Researcher: The target is an ABC transporter ATP-binding protein from Rathayibacter toxicus, possibly one domain of it, and the binder is a 69-residue minibinder.
Target sequence: MTTPVSFNNFSKSYGGDAVVSDVSFSVASGSIVGLLGPNGAGKSTTLRGLVGVLHPSSGTATVFGTAFTNLANPARKVGVHMDGLGFETGITARRHLEIYRLAAGMPRARVDEVLEQVDLAAHASKRVKKLSTGMRQRLGLATALIGDPELLVLDEPANGLDPSGIRWLRGFLRSFAARGGTVLISSHQLAELEQTIDEVVVLRRRVLYSGPLATLTSGGASSLEEGYFDLIDAAEGGALRG
Starting binder sequence: MKKESEKSLEKFLEMIEIQMKSWIKHNKDKDYLKEILDALEKELKKVDEEDKGPFNSDVFKDLRELIEK

Co-folded model of the target and the binder:
Amino acid sequence: MTTPVSFNNFSKSYGGDAVVSDVSFSVASGSIVGLLGPNGAGKSTTLRGLVGVLHPSSGTATVFGTAFTNLANPARKVGVHMDGLGFETGITARRHLEIYRLAAGMPRARVDEVLEQVDLAAHASKRVKKLSTGMRQRLGLATALIGDPELLVLDEPANGLDPSGIRWLRGFLRSFAARGGTVLISSHQLAELEQTIDEVVVLRRRVLYSGPLATLTSGGASSLEEGYFDLIDAAEGGALRG
Amino acid sequence: MKKESEKSLEKFLEMIEIQMKSWIKHNKDKDYLKEILDALEKELKKVDEEDKGPFNSDVFKDLRELIEK
């Protein structure tokens, strides 16, 4: 079985300024892995490299052992939901999904299937601009699911959700993983991520930790937040002294 | 509002293009791919009341050229 996600010394620079350096980690099949870090840590750049939105300066990012752009039909292997995922707000949720269905080569029935999966069927004929923030997030997730993928790559999917929306998303992701799906999810919302993930990658331009959540929270740290800040503080202290 | 709509459409088209390019490179059924592109263009023309809106026909020109390779 090929590894759903693998970064090997992935780096991205703009004009000599490194955004991320030497990023290496993997995501095992059937797991939920959280990519954690403050805004500006390189989370979105890292995910964009994985799904072909940008080309790395060096190193590699692969899905199922190859570049995203070398997959026979990427939409049928990898579902992508990124912050600011493009909606044309003047069209209905159904039309939005029909466009993505066509682009993925999926049967006509797939639109109704994903609408049911995200509990949005009753609102399918509403224009996107009439959807609540929570409904638009459900539409973004339905879009990621349209190709019936094995892997979900989600950039800040909880951003802008209320507490009930966050609980719904957590339940959905746990169910997806329980059925054998794989999830790579970025977030800066530490407490909610802790309730959802199996493993964590802490990013601040480089990987500060990659491994089981339980290992990070053992010893003196009693929570993801505490373990996260211990890592950040150690890295800042070393950088300042150096 | 116009800035948000423009940004959203740009990201929408970017992902479609990336995914379609890979699919076209690995699928040799030219007639089927042309039907898919015809259907996509039809649906995308309904995105703006005016045909001159944010719809970028250059993306589909590039995709159609790729099919012929």
Which part of the target does the binder face?

Modeller: A mostly greasy surface with polar edges. Target V51, V53, F68, V80 and L85 form one nonpolar patch, and I99, Y100, L102 and A103 line a nearby helix. The loop from N70 to N73 offers polar backbone, while R95, E88 and E98 bring charge. Two binder helices cover this: helix 1 carries F12, M15, I16, I18, M20, S22, W23 and H26, and helix 2 carries L40, E43, L44 and V47. All of this is computed, structures and outcomes alike: the poses are modelled, and the verdicts come from a model's score of the interface, not from a binding experiment.

Researcher: Trial 1 makes the substitutions M15I/Q19S/L40F. What happens to the greasy contacts?

Modeller: The set is predicted to be strongly deleterious, so the parent sequence stays as it is. In helix 1, M15 rests against target F68, whereas I15 touches V80 instead. Q19 gives up F68 and A75 for P74 and a side-chain hydrogen bond to the backbone of A75. In helix 2, F40 keeps I99 but loses L102. A possible reason is that isoleucine, shorter than methionine, fills the patch around F68 less well, though the three changes can't be separated.

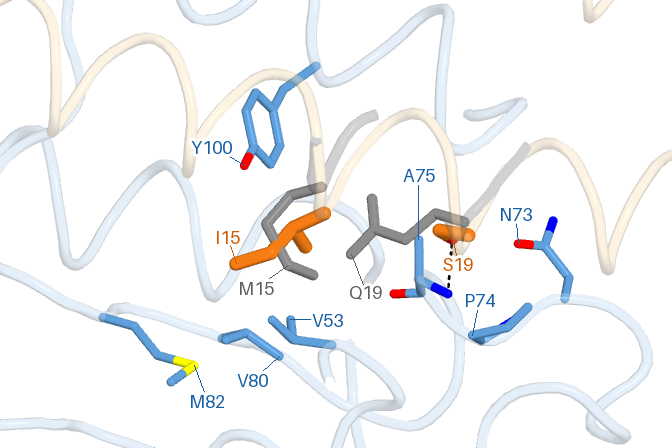
Close-up of M15I and Q19S near target residues V53, N73, P74, A75, V80, M82 and Y100, with the old side chains gray, the new ones orange and the target's residues blue. Only one of the repeated predictions is pictured each time, with dashes for its possible hydrogen bonds; the description keeps to bonds found in a majority of the models.

Researcher: Trial 2 tests K11R/S22L/A39F on the same parent sequence. S22 faces the target loop, so what does a larger side chain do there?

Modeller: This trio is predicted to destabilize the complex severely, and it isn't kept. In the parent sequence, S22 hydrogen-bonds through its side chain to the backbone of target T69 and L71 and touches T69 and P74. K11 sits near R48, a like charge, and A39 touches L102. With the substitutions, the model no longer settles on a reliable placement, so the new contacts can't be read. Leucine may be too bulky beside the loop, but that is an inference.

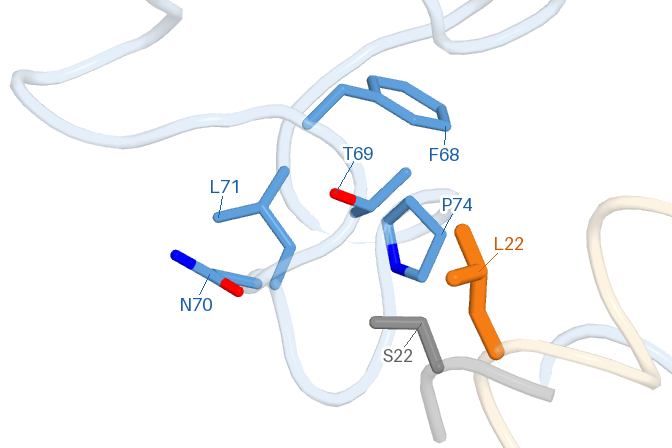
Close-up of S22L with target residues F68, T69, N70, L71 and P74.

Researcher: Trial 3 combines S8E/S22A/D51L. Here position 22 gets smaller and loses its hydroxyl. How does it fare?

Modeller: It is predicted to be beneficial, and all three substitutions enter the parent sequence. A22 loses the hydrogen bonds to the T69 and L71 backbone but still touches T69 and P74. At the end of helix 2, D51 has no lasting contact, while L51 rests on target E88 and G90. E8 shows no steady contact in this model, and V47 loses its touch on E88. The added nonpolar surface of L51 may help, but the trial doesn't isolate it.

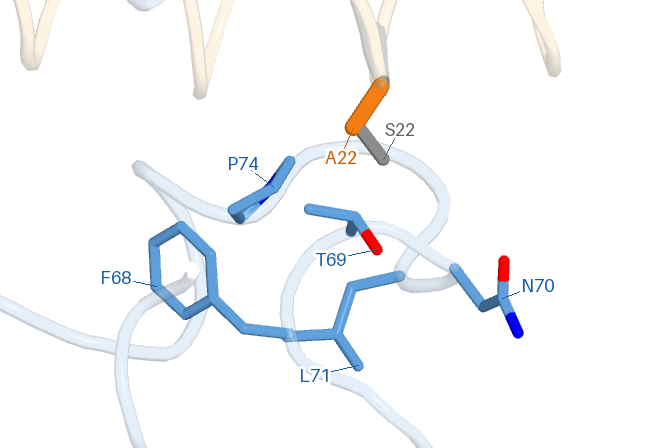
Close-up of S22A with target residues F68, T69, N70, L71 and P74.

Researcher: Trial 4 stays in helix 2, with L40D/K46A/E50D. What do the charge changes do?

Modeller: They are predicted to be strongly deleterious together, and the parent sequence is unchanged. L40 lies against target I99, L102 and A103, K46 touches R95, and E50 forms a salt bridge with R95. The variant has no dependable pose, so the fate of each contact is unknown. A likely contributor is D40, which puts a negative charge where the target offers nonpolar side chains.

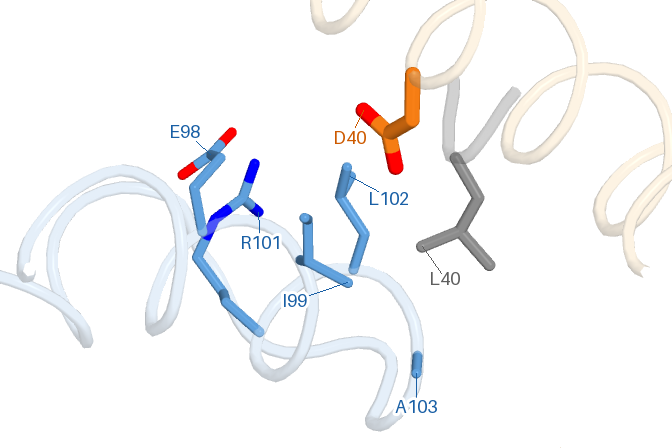
Close-up of L40D, laid onto the earlier design's pose, with target residues E98, I99, R101, L102 and A103.

Researcher: Trial 5 brings in F12R/A22M/Y32D. F12 is in the middle of the helix 1 contacts, isn't it?

Modeller: Yes, and the combination is predicted to destabilize the complex strongly, so it is dropped. F12 touches target F87, E88, H96, I99 and Y100, and its backbone hydrogen-bonds to Y100. A22 sits on T69 and P74, and Y32 only grazes G105. Again the model finds no trustworthy arrangement for the variant. Arginine's charge suits I99 poorly, and methionine brings bulk back to position 22. Either could matter.

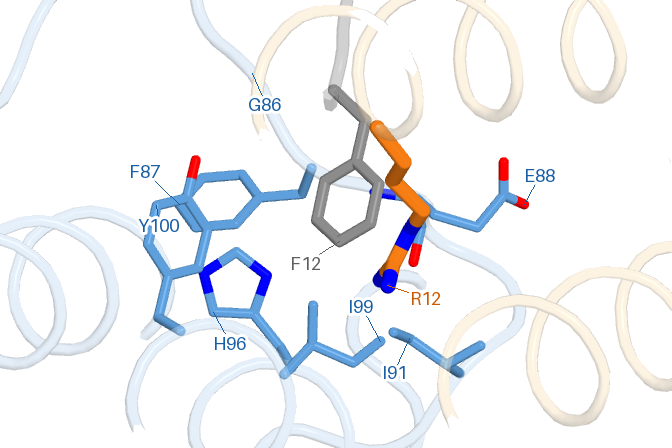
Close-up of F12R, laid onto the earlier design's pose, with target residues G86, F87, E88, I91, H96, I99 and Y100.

Researcher: Trial 6 substitutes L9Y/D48S. Neither parent residue has a steady contact, so does anything change?

Modeller: The pair is predicted to be beneficial and is carried forward. Y9, in helix 1, now rests against target E88, while S48 remains without a lasting contact. Elsewhere L44 gains I99, L40 loses L102, and E43 moves away from E98, a residue of like charge. The larger tyrosine probably accounts for the new contact with E88, but how the gain divides between the two substitutions is unknown.

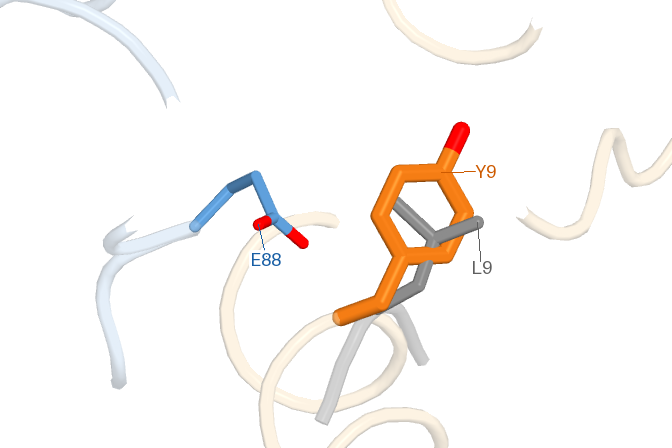
Close-up of L9Y with target residue E88.

Researcher: Trial 7 takes that parent sequence and applies E14D/I16V/M20D. What about the side facing A103?

Modeller: The result is predicted to be strongly deleterious, so nothing is kept. I16 touches target Y100 and A103, M20 touches A103, and E14 only brushes V53 and L85. The variant's placement is too uncertain to compare contacts. D20 is the most drastic change in character, a charge in place of a greasy side chain facing alanine, which may explain much of the loss.

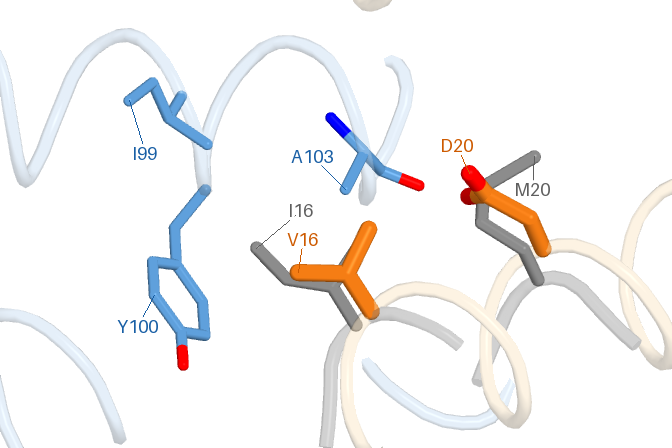
Close-up of I16V and M20D with target residues I99, Y100 and A103.

Researcher: Trial 8 is E8I/F12T/M20V. Does helix 1 tolerate smaller or differently polar side chains here?

Modeller: Not in this combination: it is predicted to be deleterious, and the parent sequence holds. E8 now has a real role in the parent model, touching target F87 and T89 and hydrogen-bonding to T89's side chain and backbone. I8 touches only E88. T12 barely reaches E88, I99 and Y100, and the backbone bond to Y100 is gone. V20 still meets A103, and K25 gains a hydrogen bond to N70. Threonine is smaller and more polar than phenylalanine, which fits the thinner contact at position 12.

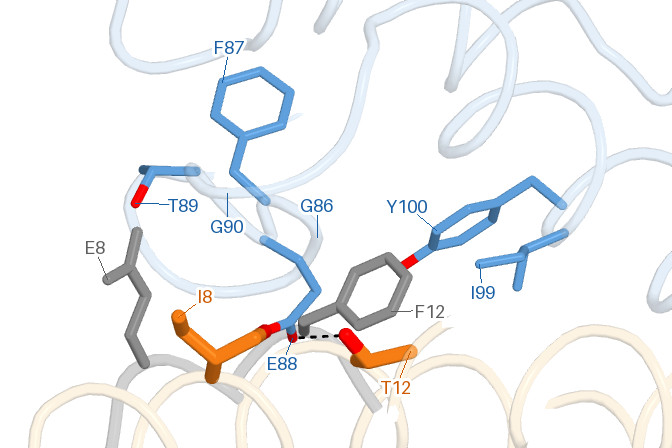
Close-up of F12T and E8I with target residues G86, F87, E88, T89, G90, I99 and Y100.

Researcher: Trial 9 tries E8K/I18Q. What does glutamine do beside V53 and F68?

Modeller: The pair is predicted to be strongly deleterious and goes no further. I18 lies on target V53 and F68, but Q18 holds no steady contact. K8 merely grazes G86 and F87, without E8's hydrogen bonds. F12 also loses F87 and its backbone bond to Y100, and Q19 loses F68, although L40 gains L102. Glutamine's polarity is a plausible mismatch for that nonpolar patch.

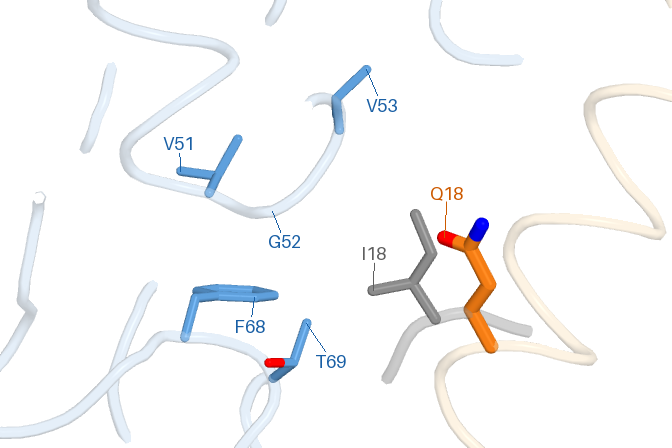
Close-up of I18Q with target residues V51, G52, V53, F68 and T69.

Researcher: Trial 10 tests Y9K/L44F/E50K. Does the charge at position 50 matter?

Modeller: The trio is predicted to destabilize the complex strongly, so the parent sequence stays. K9 still touches target E88 and F44 still touches I99. The clear loss is at position 50, where E50's salt bridge with R95 disappears and K50 finds no steady partner. Lysine and R95 are both positive, so repulsion is a reasonable inference. E43 also comes back near the like-charged E98, while L40 gains L102.

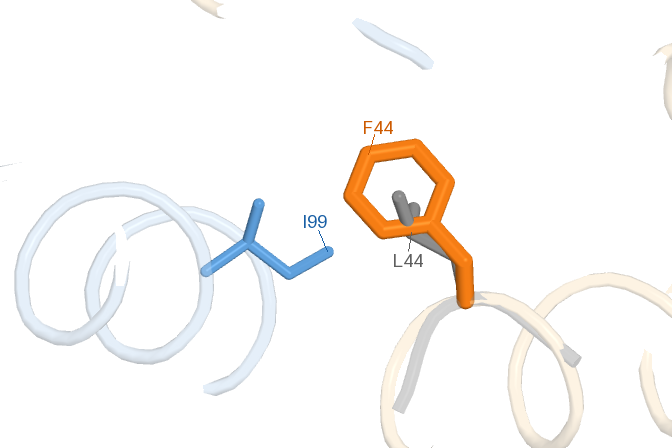
Close-up of L44F with target residue I99.

Researcher: Trial 11 covers K25L/Y32E/L51M. These look like edge positions. How much do they count?

Modeller: Enough that the set is predicted to be deleterious, though less severely than the last one. It is not adopted. L51 touches target E88 and G90, but M51 keeps only G90. K25's faint contact with T69 and Y32's with G105 both vanish. K11 gains L85, and Q19 loses A75. These shifts are small, and they don't clearly explain the outcome.

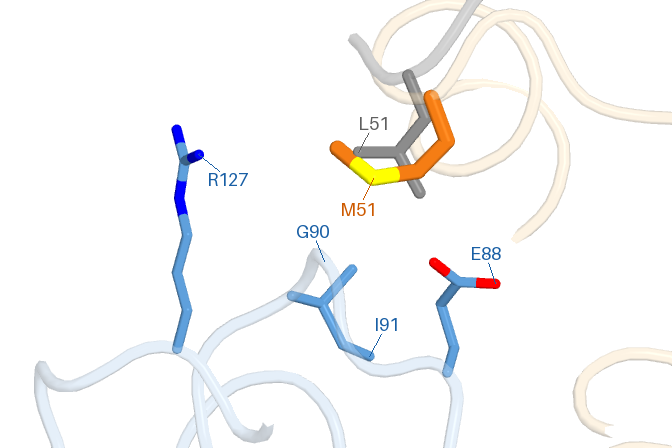
Close-up of L51M with target residues E88, G90, I91 and R127.

Researcher: Trial 12 returns to the center of helix 1 with F12M/M15W/H26N. What do these do?

Modeller: Together they are predicted to stabilize the complex, and all three join the parent sequence. M15 touches target F68 and L85, whereas W15 spreads over V51, V53, F68, V80, L85 and Y100. M12 gives up F87, H96 and I99, keeps E88 and Y100, adds G86, and its backbone now bonds to that of L85. N26 hydrogen-bonds to the backbone of T69 and N70 and touches N70, L71 and A72. I16 loses A103 and I18 loses F68. Tryptophan's large aromatic surface suits this greasy patch, a likely but unisolated contribution.

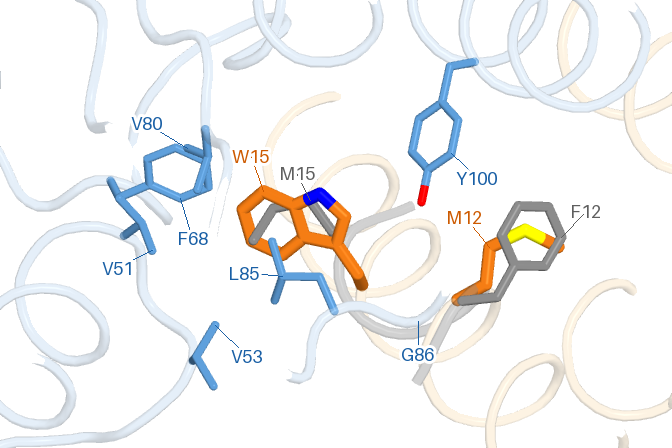
Close-up of F12M and M15W with target residues V51, V53, F68, V80, L85, G86 and Y100.

Researcher: Trial 13 applies S5V/E8Q/N26L to the new parent sequence. Can leucine replace asparagine at the loop?

Modeller: The combination is predicted to be deleterious, so N26 remains. L26 still touches target N70, L71 and A72 but can't make the side-chain hydrogen bonds to the T69 and N70 backbone, a plausible cost. V5 grazes E88 just as S5 does. Q8 trades E8's contacts with F87 for E88 and hydrogen bonds to T89. M12 gains I99 but loses its backbone bond to L85, and K11 loses G84.

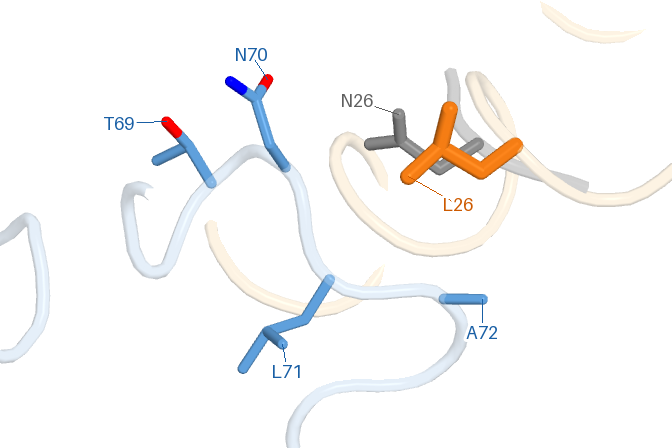
Close-up of N26L with target residues T69, N70, L71 and A72.

Researcher: Trial 14 changes E65D/K69Q, near the binder's C-terminus. Does the interface notice?

Modeller: Hardly: the pair is predicted to be neutral, and the parent sequence is retained. Neither position has a steady target contact before or after, which fits the lack of effect. The only shift is that I18 regains target F68.

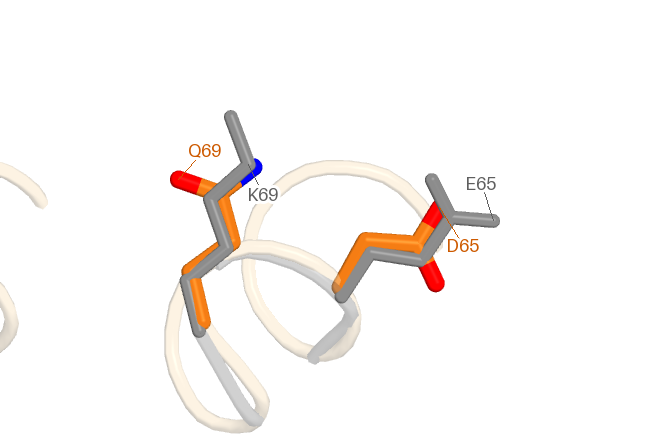
Close-up of E65D and K69Q, with no target residue close enough to be drawn.

Researcher: Trial 15 makes W15I/W23Y/E50W. What becomes of the two tryptophans and the salt bridge?

Modeller: All three lose ground, and the set is predicted to be strongly deleterious. The parent sequence stands. I15 barely touches target Y100, where W15 covers six residues. Y23 keeps N73 but loses A72 and A104. W50 rests on G90 and R127 in place of the salt bridge with R95. M12 and I16 pick up I99, and I16 also A103, but M12 loses its backbone bond to L85. Isoleucine's smaller surface probably leaves much of the patch uncovered.

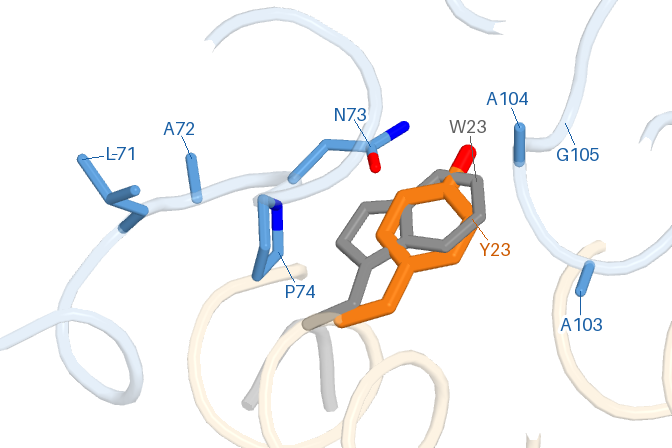
Close-up of W23Y with target residues L71, A72, N73, P74, A103, A104 and G105.

Researcher: Which sequence is the overall best, and how does it compare with the start?

Modeller: It is the parent sequence set in trial 12, predicted to be far better than the starting design. It carries S8E, L9Y, F12M, M15W, S22A, H26N, D48S and D51L.
Final binder sequence: MKKESEKEYEKMLEWIEIQMKAWIKNNKDKDYLKEILDALEKELKKVSEELKGPFNSDVFKDLRELIEK

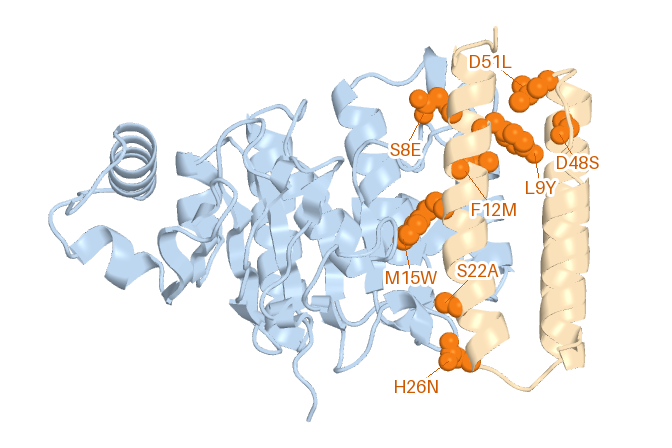
The whole final complex, with the target pale blue, the binder pale orange and the side chains that differ from the start shown as orange spheres.

Researcher: What does this target want from a binder?

Modeller: The predictions favor a broad nonpolar face on helix 1. Position 15 wants a large aromatic: tryptophan arrives in a beneficial set, and isoleucine appears in two strongly deleterious ones. Position 12 favors a sizeable nonpolar side chain over threonine or arginine. Positions 16, 18 and 20 also belong to this face, and the sets that put glutamine at 18 or aspartate at 20 fare badly.

Near the target's N70 loop, the needs change. Position 22 favors something small, since both sets with a bulky residue there fail. Position 26 favors asparagine, which can bond to the loop's backbone, and W23 is best left in place.

On helix 2, L40 and L44 suit the I99 side, E50 pairs with R95, and L51 adds contact near E88 and G90. At position 50, aspartate, lysine and tryptophan all occur in strongly deleterious sets. E8 and Y9 extend the edge of the interface, and replacing either has not helped.

So the things to avoid are charge against the greasy patches, bulk at position 22 and loss of the negative partner for R95. Most substitutions were tested in groups, so these are leanings, not isolated effects, and whether the design really binds remains unknown.